# A helical minibinder against the LexA repressor

Target, bacterial LexA repressor: MKIELTEKQHNFLSFLTKYIQEKGYPPTIRETLYHLKLASTNSVKKYLDILERKGYIRRIPNSPRAIEMCMQTPASDARMIPIAGRVRAGEPHLAVEDITGHLAIDRSMARWDNTFFLKVEGDSMIDAHIQDGDFVLVKPQPTAENGDIVVAIINDEATVKRFFRRRNSIYLEPANPTMKPIIINKNQAHRIAIVGKVMTVLRQIE

Starting binder, 72 residues: SLIEELKEAFQQFMEAQLFEGDVEKQFVLRRKIKRLYEELAKQGNEDSEFALPKLKTVDEIIAEVFEEMRKQ

## The site

The starting binder meets LexA with helices 1 and 3. Helix 1 lies against target residues K186 to H190 and the neighbouring stretch from R165 to I170, and also reaches P142. Helix 3 touches the target's A89–P92 loop, along with I153, D156 and R191 to A193. All structures and outcomes here are computed predictions, with no experimental check.

Each design is made from the template, meaning the best design so far, and compared with it. Mutations always refer to the binder.

## Helix 3 and the target's loops

The first design carries A63E, at a helix 3 alanine that rests on target G90 and E91. For predicted binding, A63E is likely a wash, and the template stays. The variant cannot be placed reliably on LexA, so the glutamate's contacts are unknown.

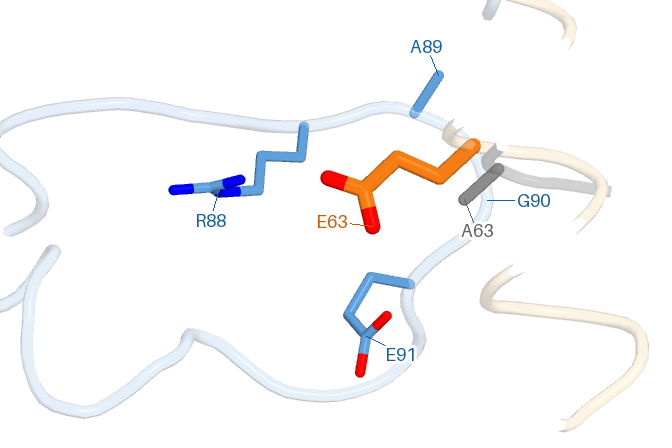
A63E beside target R88 to E91, with the old side chain in gray, the new one in orange and target residues in blue. In every panel, a dashed line is a polar contact in that particular model; the text goes by what most predictions agree on, which may be fewer bonds.

Q17R/T57I changes a helix 1 glutamine that lies on target P142 and a helix 3 threonine with no lasting target contact. Under this pair, predicted affinity moves upward, and the design becomes the template. I57 sits against target A89, while R17 only grazes T143. The binder shifts: its Q11 gains contacts with target Q188 and A189, its A63 leaves G90, and its F66 leaves A89 and R191. A new hydrophobic contact at 57 is a plausible cause, though neither mutation is tested alone.

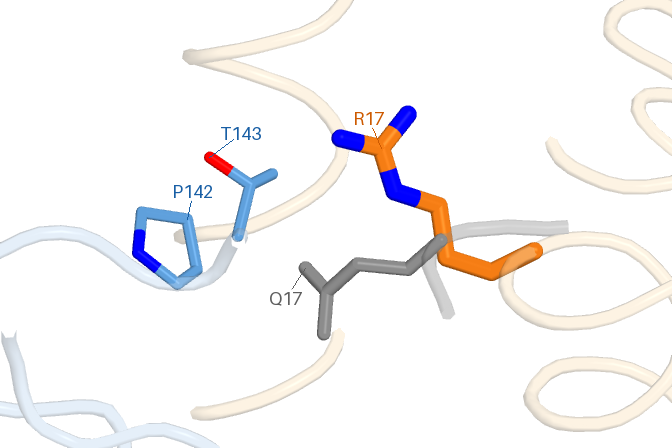
Q17R with target P142 and T143.

## Around the end of helix 1

G21K/E38K puts lysines in the loop after helix 1 and in helix 2, where neither original residue keeps a contact with LexA. For G21K/E38K, predicted binding is steady, and neither is kept. K21 comes near the like charge of target R165 at no evident net cost, and K38 stays off the interface.

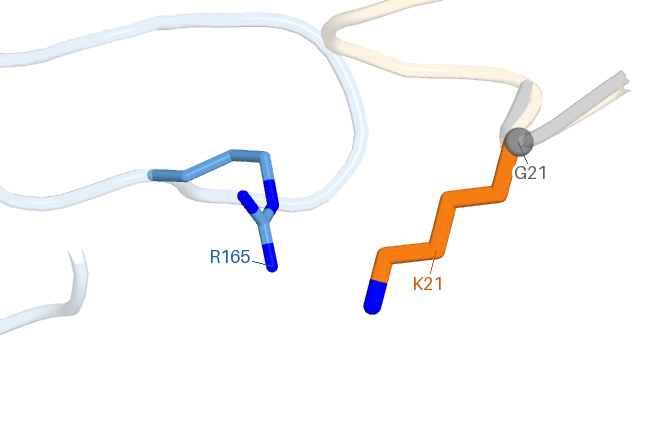
G21K with target R165.

L18A shortens a helix 1 leucine that leans on target I170. The predictions make L18A a large loss for binding, and the leucine stays. The variant has no dependable bound position. Alanine is probably too short to cover I170, which would remove a hydrophobic anchor.

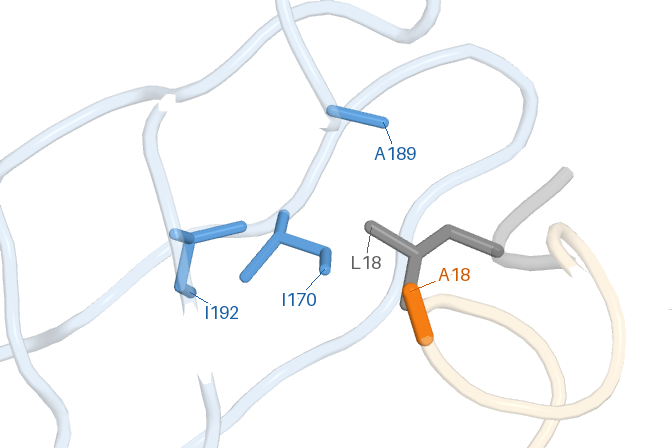
L18A with target I170, A189 and I192.

## Helix 3 between target G90 and P142

E64Y replaces a helix 3 glutamate that lies against target P142 in the template. With E64Y, binding is expected to increase, and this design becomes the template. Y64 covers both P142 and T143, and binder F19 picks up a contact with target R165. An aromatic ring likely suits the nonpolar face of proline better than a carboxylate does.

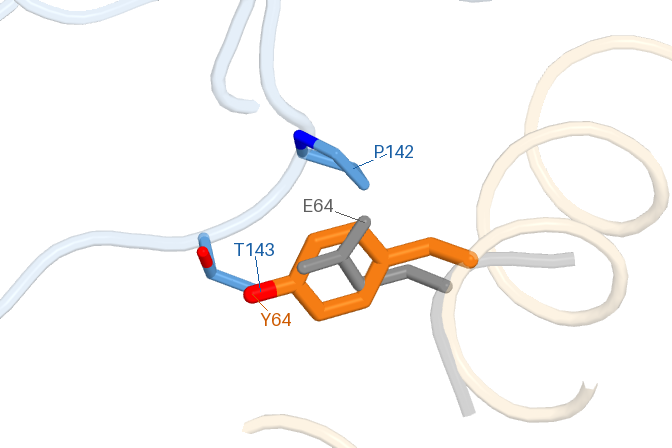
E64Y with target P142 and T143.

E60Y/E68Q changes two more helix 3 glutamates. E60 touches target G90 and hydrogen bonds to its backbone, while E68 has no regular partner on LexA. What the pair does to predicted binding is weaken it sharply, so it is dropped. The binder moves, and Y60 merely brushes target V96. Binder R17, I61 and Y64 find target P142, L94 and I99 respectively, but the salt bridge from binder K56 to target E91 goes, as do the contacts of I57 with A89 and I61 with P142. The displacement may explain the loss, though either mutation could cause it.

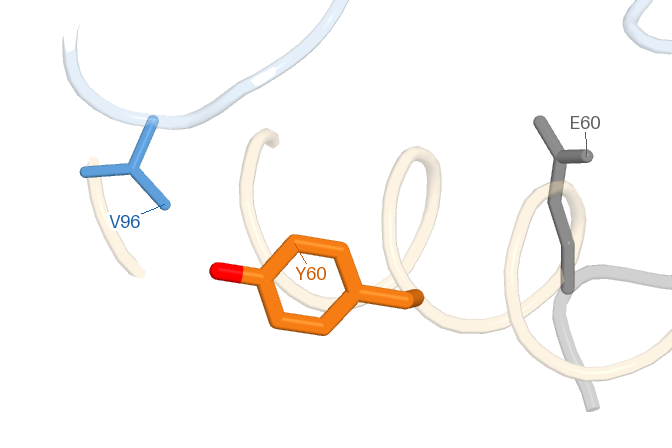
E60Y with target V96, the old binder overlaid on the new pose.

## The helix 1 face and its neighbours

L18A/E20K alters the leucine on target I170 together with the helix 1 glutamate that forms a salt bridge to target K186. This is likely a major setback for predicted binding, and the template stands. No trustworthy pose emerges. Lysine facing K186 should be unfavourable, but L18A is already very costly alone, so the share due to E20K is unknown.

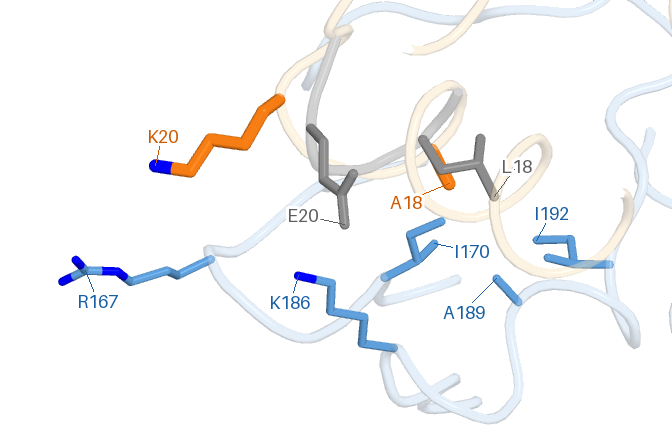
L18A/E20K with target R167, I170, K186, A189 and I192.

M14W/Y64T changes the helix 1 methionine lying on target A189 and H190, and the tyrosine on target P142 and T143. Under these mutations, modelled affinity moves steeply downward, and neither is kept. The binder's placement becomes uncertain. Tryptophan may be too bulky for the methionine's space, and threonine gives up the ring on P142, but the two effects cannot be separated.

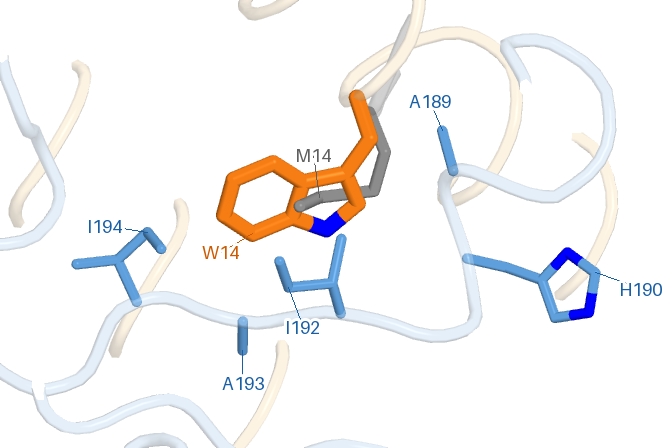
M14W with target A189, H190 and I192 to I194.

M14R changes only that methionine on target A189 and H190. For M14R, computed binding is much lower, and M14 stays. Again the pose is unresolved. The position probably needs a flexible, nonpolar side chain, and burying arginine's charge there would be expensive.

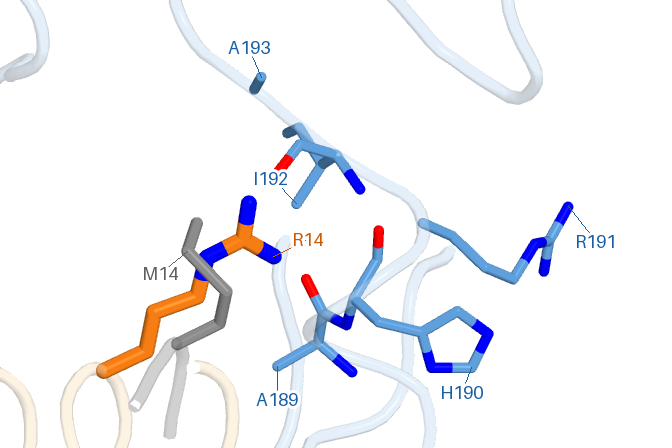
M14R overlaid on the earlier design's pose, with target A189 to A193.

## Across helices 1 and 3

R17L/E60Y replaces the arginine that skims target T143 and the glutamate bonded to the backbone of target G90. As modelled, the pair is a gain for binding and becomes the template. L17 settles against T143, Y60 lies on target G90 and P92, and binder Y64 trades T143 for Q141. Leucine may suit the threonine's methyl group, and a flat ring may suit the exposed glycine and proline. Since E60Y also appears in the much weaker E60Y/E68Q, the result evidently depends on the accompanying mutation, and tyrosine cannot take the credit alone.

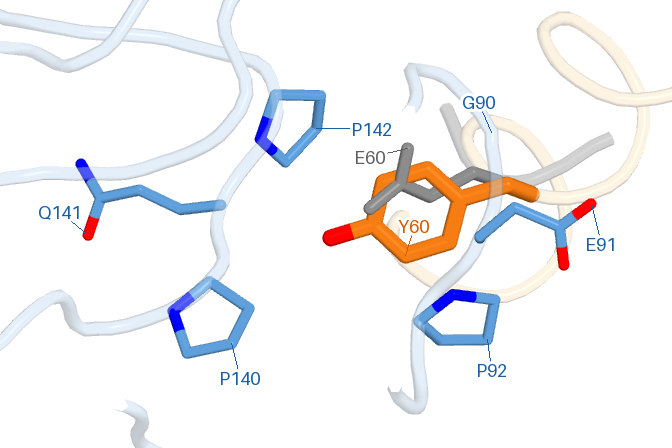
E60Y with target G90 to P92 and P140 to P142.

F19Y adds a hydroxyl to the helix 1 phenylalanine nestled among target R165, N168, S169, I170 and K186. With F19Y, binding is expected to fall far below that of the template, which keeps F19. The variant has no reliable pose. The ring is closely surrounded, so there may be neither room nor a hydrogen bond partner for the hydroxyl.

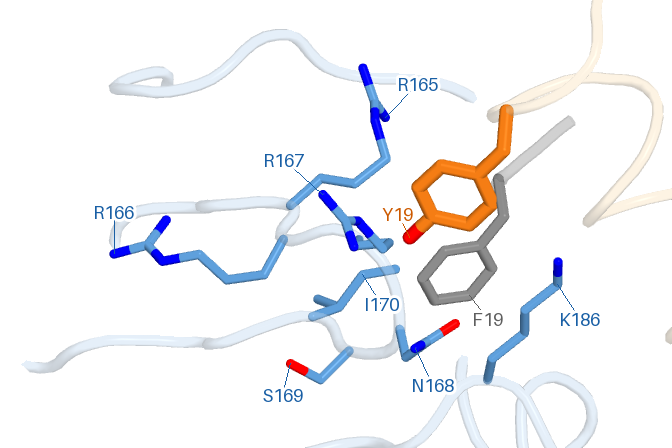
F19Y overlaid on the earlier design's pose, with target R165 to I170 and K186.

A63K returns to the helix 3 alanine, which in this template has no persistent contact with LexA. What A63K does to predicted binding is leave it about as it is, and it is not adopted. The lysine finds no partner either, suggesting that this position now faces solvent.

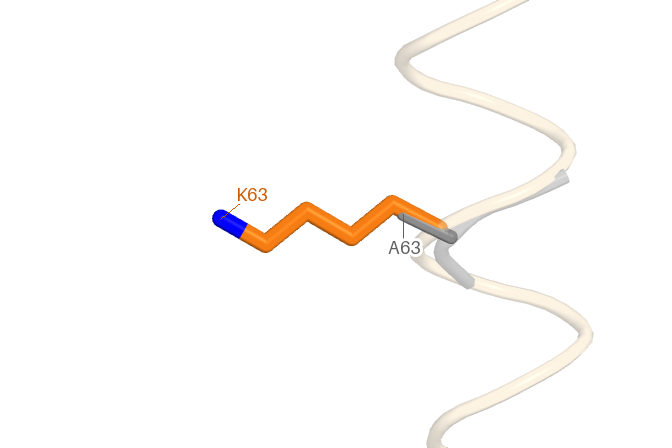
A63K, with no target residue near enough to draw.

Q11K replaces a helix 1 glutamine that hydrogen bonds to the backbone of target K186, N187, A189 and H190 and to the H190 side chain, while resting against N187 to A189. Q11K is likely a setback for predicted binding, and Q11 stays. K11 still touches N187 and H190, and binder F19 gains target A189, but the hydrogen bonds disappear. An amide can both donate and accept, whereas lysine only donates, which probably makes it a poor substitute in this network.

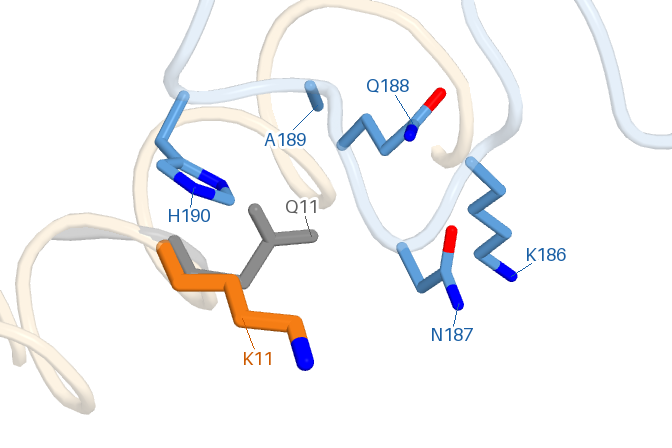
Q11K with target K186 to H190.

L17Q/Y60E restores the starting residues in place of the leucine on target T143 and the tyrosine on target G90 and P92. Under this reversion, predicted affinity moves far downward, so L17 and Y60 remain. Q17 lies on target P142, and E60 hardly reaches L94. The binder slides, with I57, I61 and Y64 losing target A89, P142 and Q141 respectively. This suggests that L17 and Y60, taken as a pair, help keep helix 3 seated.

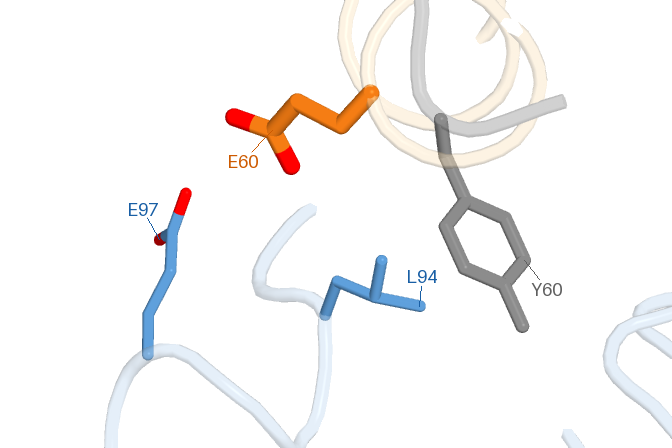
Y60E with target L94 and E97, the old binder overlaid on the new pose.

F10S/Y64W changes the helix 1 phenylalanine on target H190 and the tyrosine on target Q141 and P142. For this design, computed binding is far lower, and the template is unchanged. S10 keeps only a faint contact with H190, and W64 moves to target P140. In the altered pose, binder L17 gains P142 and I57 loses A89. Losing the ring against the histidine, fitting a larger ring at 64, or both could be responsible.

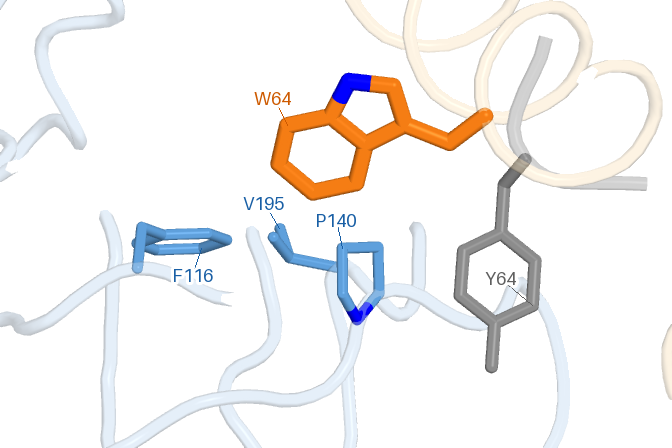
Y64W with target F116, P140 and V195, the old binder overlaid on the new pose.

V58S changes a helix 3 valine that has no sustained contact with LexA. On the predictions, V58S is a large loss for binding, and the valine stays. S58 makes no contact either, yet the binder repositions: I57 leaves target A89, I61 exchanges P142 for A193, and Y64 leaves Q141. Direct contacts at 58 do not explain this. Valine may support the binder's own core and so hold helix 3 in place.

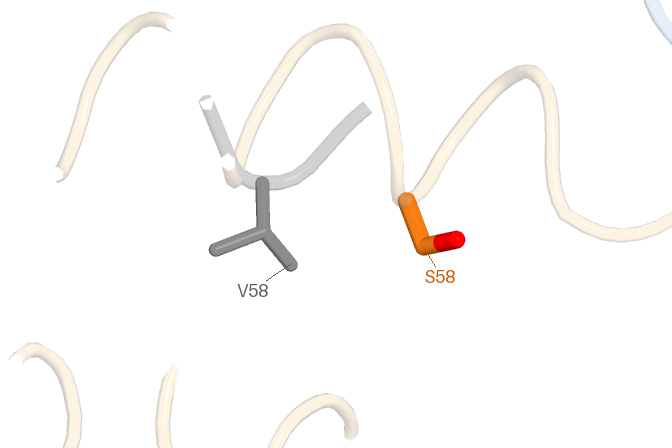
V58S, the old binder overlaid on the new pose, with no target residue near enough to draw.

## Helix 1 against target K186 to H190

M14Y/E15Y replaces the methionine on target A189 and H190 and the adjacent glutamate, which lies along target K186. With both tyrosines present, binding is expected to decrease greatly, and neither is carried forward. No well-defined pose results. Crowding at 14 would agree with the tryptophan design, though removing a negative charge beside K186 may also matter.

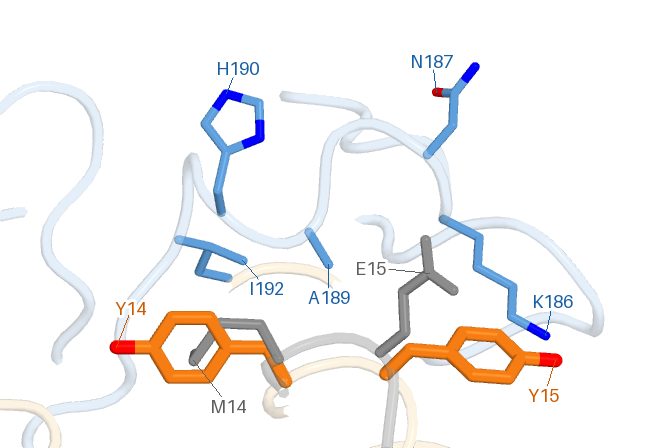
M14Y/E15Y overlaid on the earlier design's pose, with target K186, N187, A189, H190 and I192.

## The whole interface

The best design overall is Q17L/T57I/E60Y/E64Y relative to the start. It is predicted to bind far better than the starting binder, and its interface is modelled with confidence.

Its sequence: SLIEELKEAFQQFMEALLFEGDVEKQFVLRRKIKRLYEELAKQGNEDSEFALPKLKIVDYIIAYVFEEMRKQ

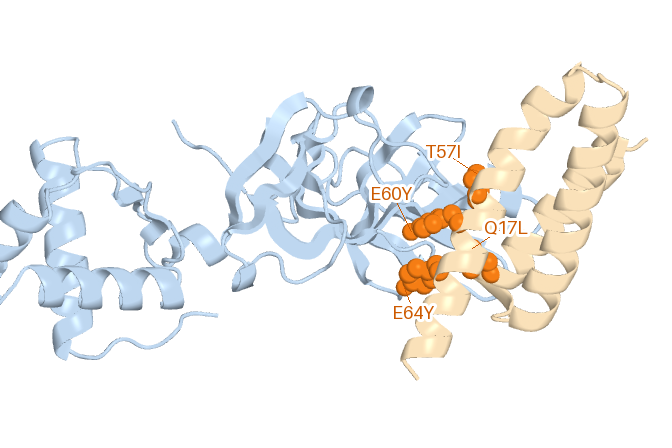
The final complex, with LexA in pale blue, the binder in pale orange and the side chains that differ from the start as orange spheres.

On helix 1, the predictions favour a close fit: an amide at Q11 for the target backbone around K186 to H190, a slim nonpolar M14 on A189 and H190, a full-sized hydrophobic L18 on I170, and an unsubstituted F19 ring beside it. Binder F10 on target H190, and E15 and E20 by target K186, are sensible to keep, although each is changed only alongside another mutation.

Against the target's loops, they favour hydrophobic and aromatic side chains: binder L17 on T143, I57 on A89 and G90, Y60 on G90 and P92, and Y64 on Q141 and P142. Only the gain from Y64 is isolated. Binder I61 on target P142 and the salt bridge from K56 to target E91 complete this surface.

The predictions argue against charge and probably large rings at binder position 14, a shorter side chain at 18, a hydroxyl on the ring at 19, and lysine at 11. They also disfavour serine at 58, even though it lies off the interface. Charge changes at 21, 38 and 63 bring no predicted benefit.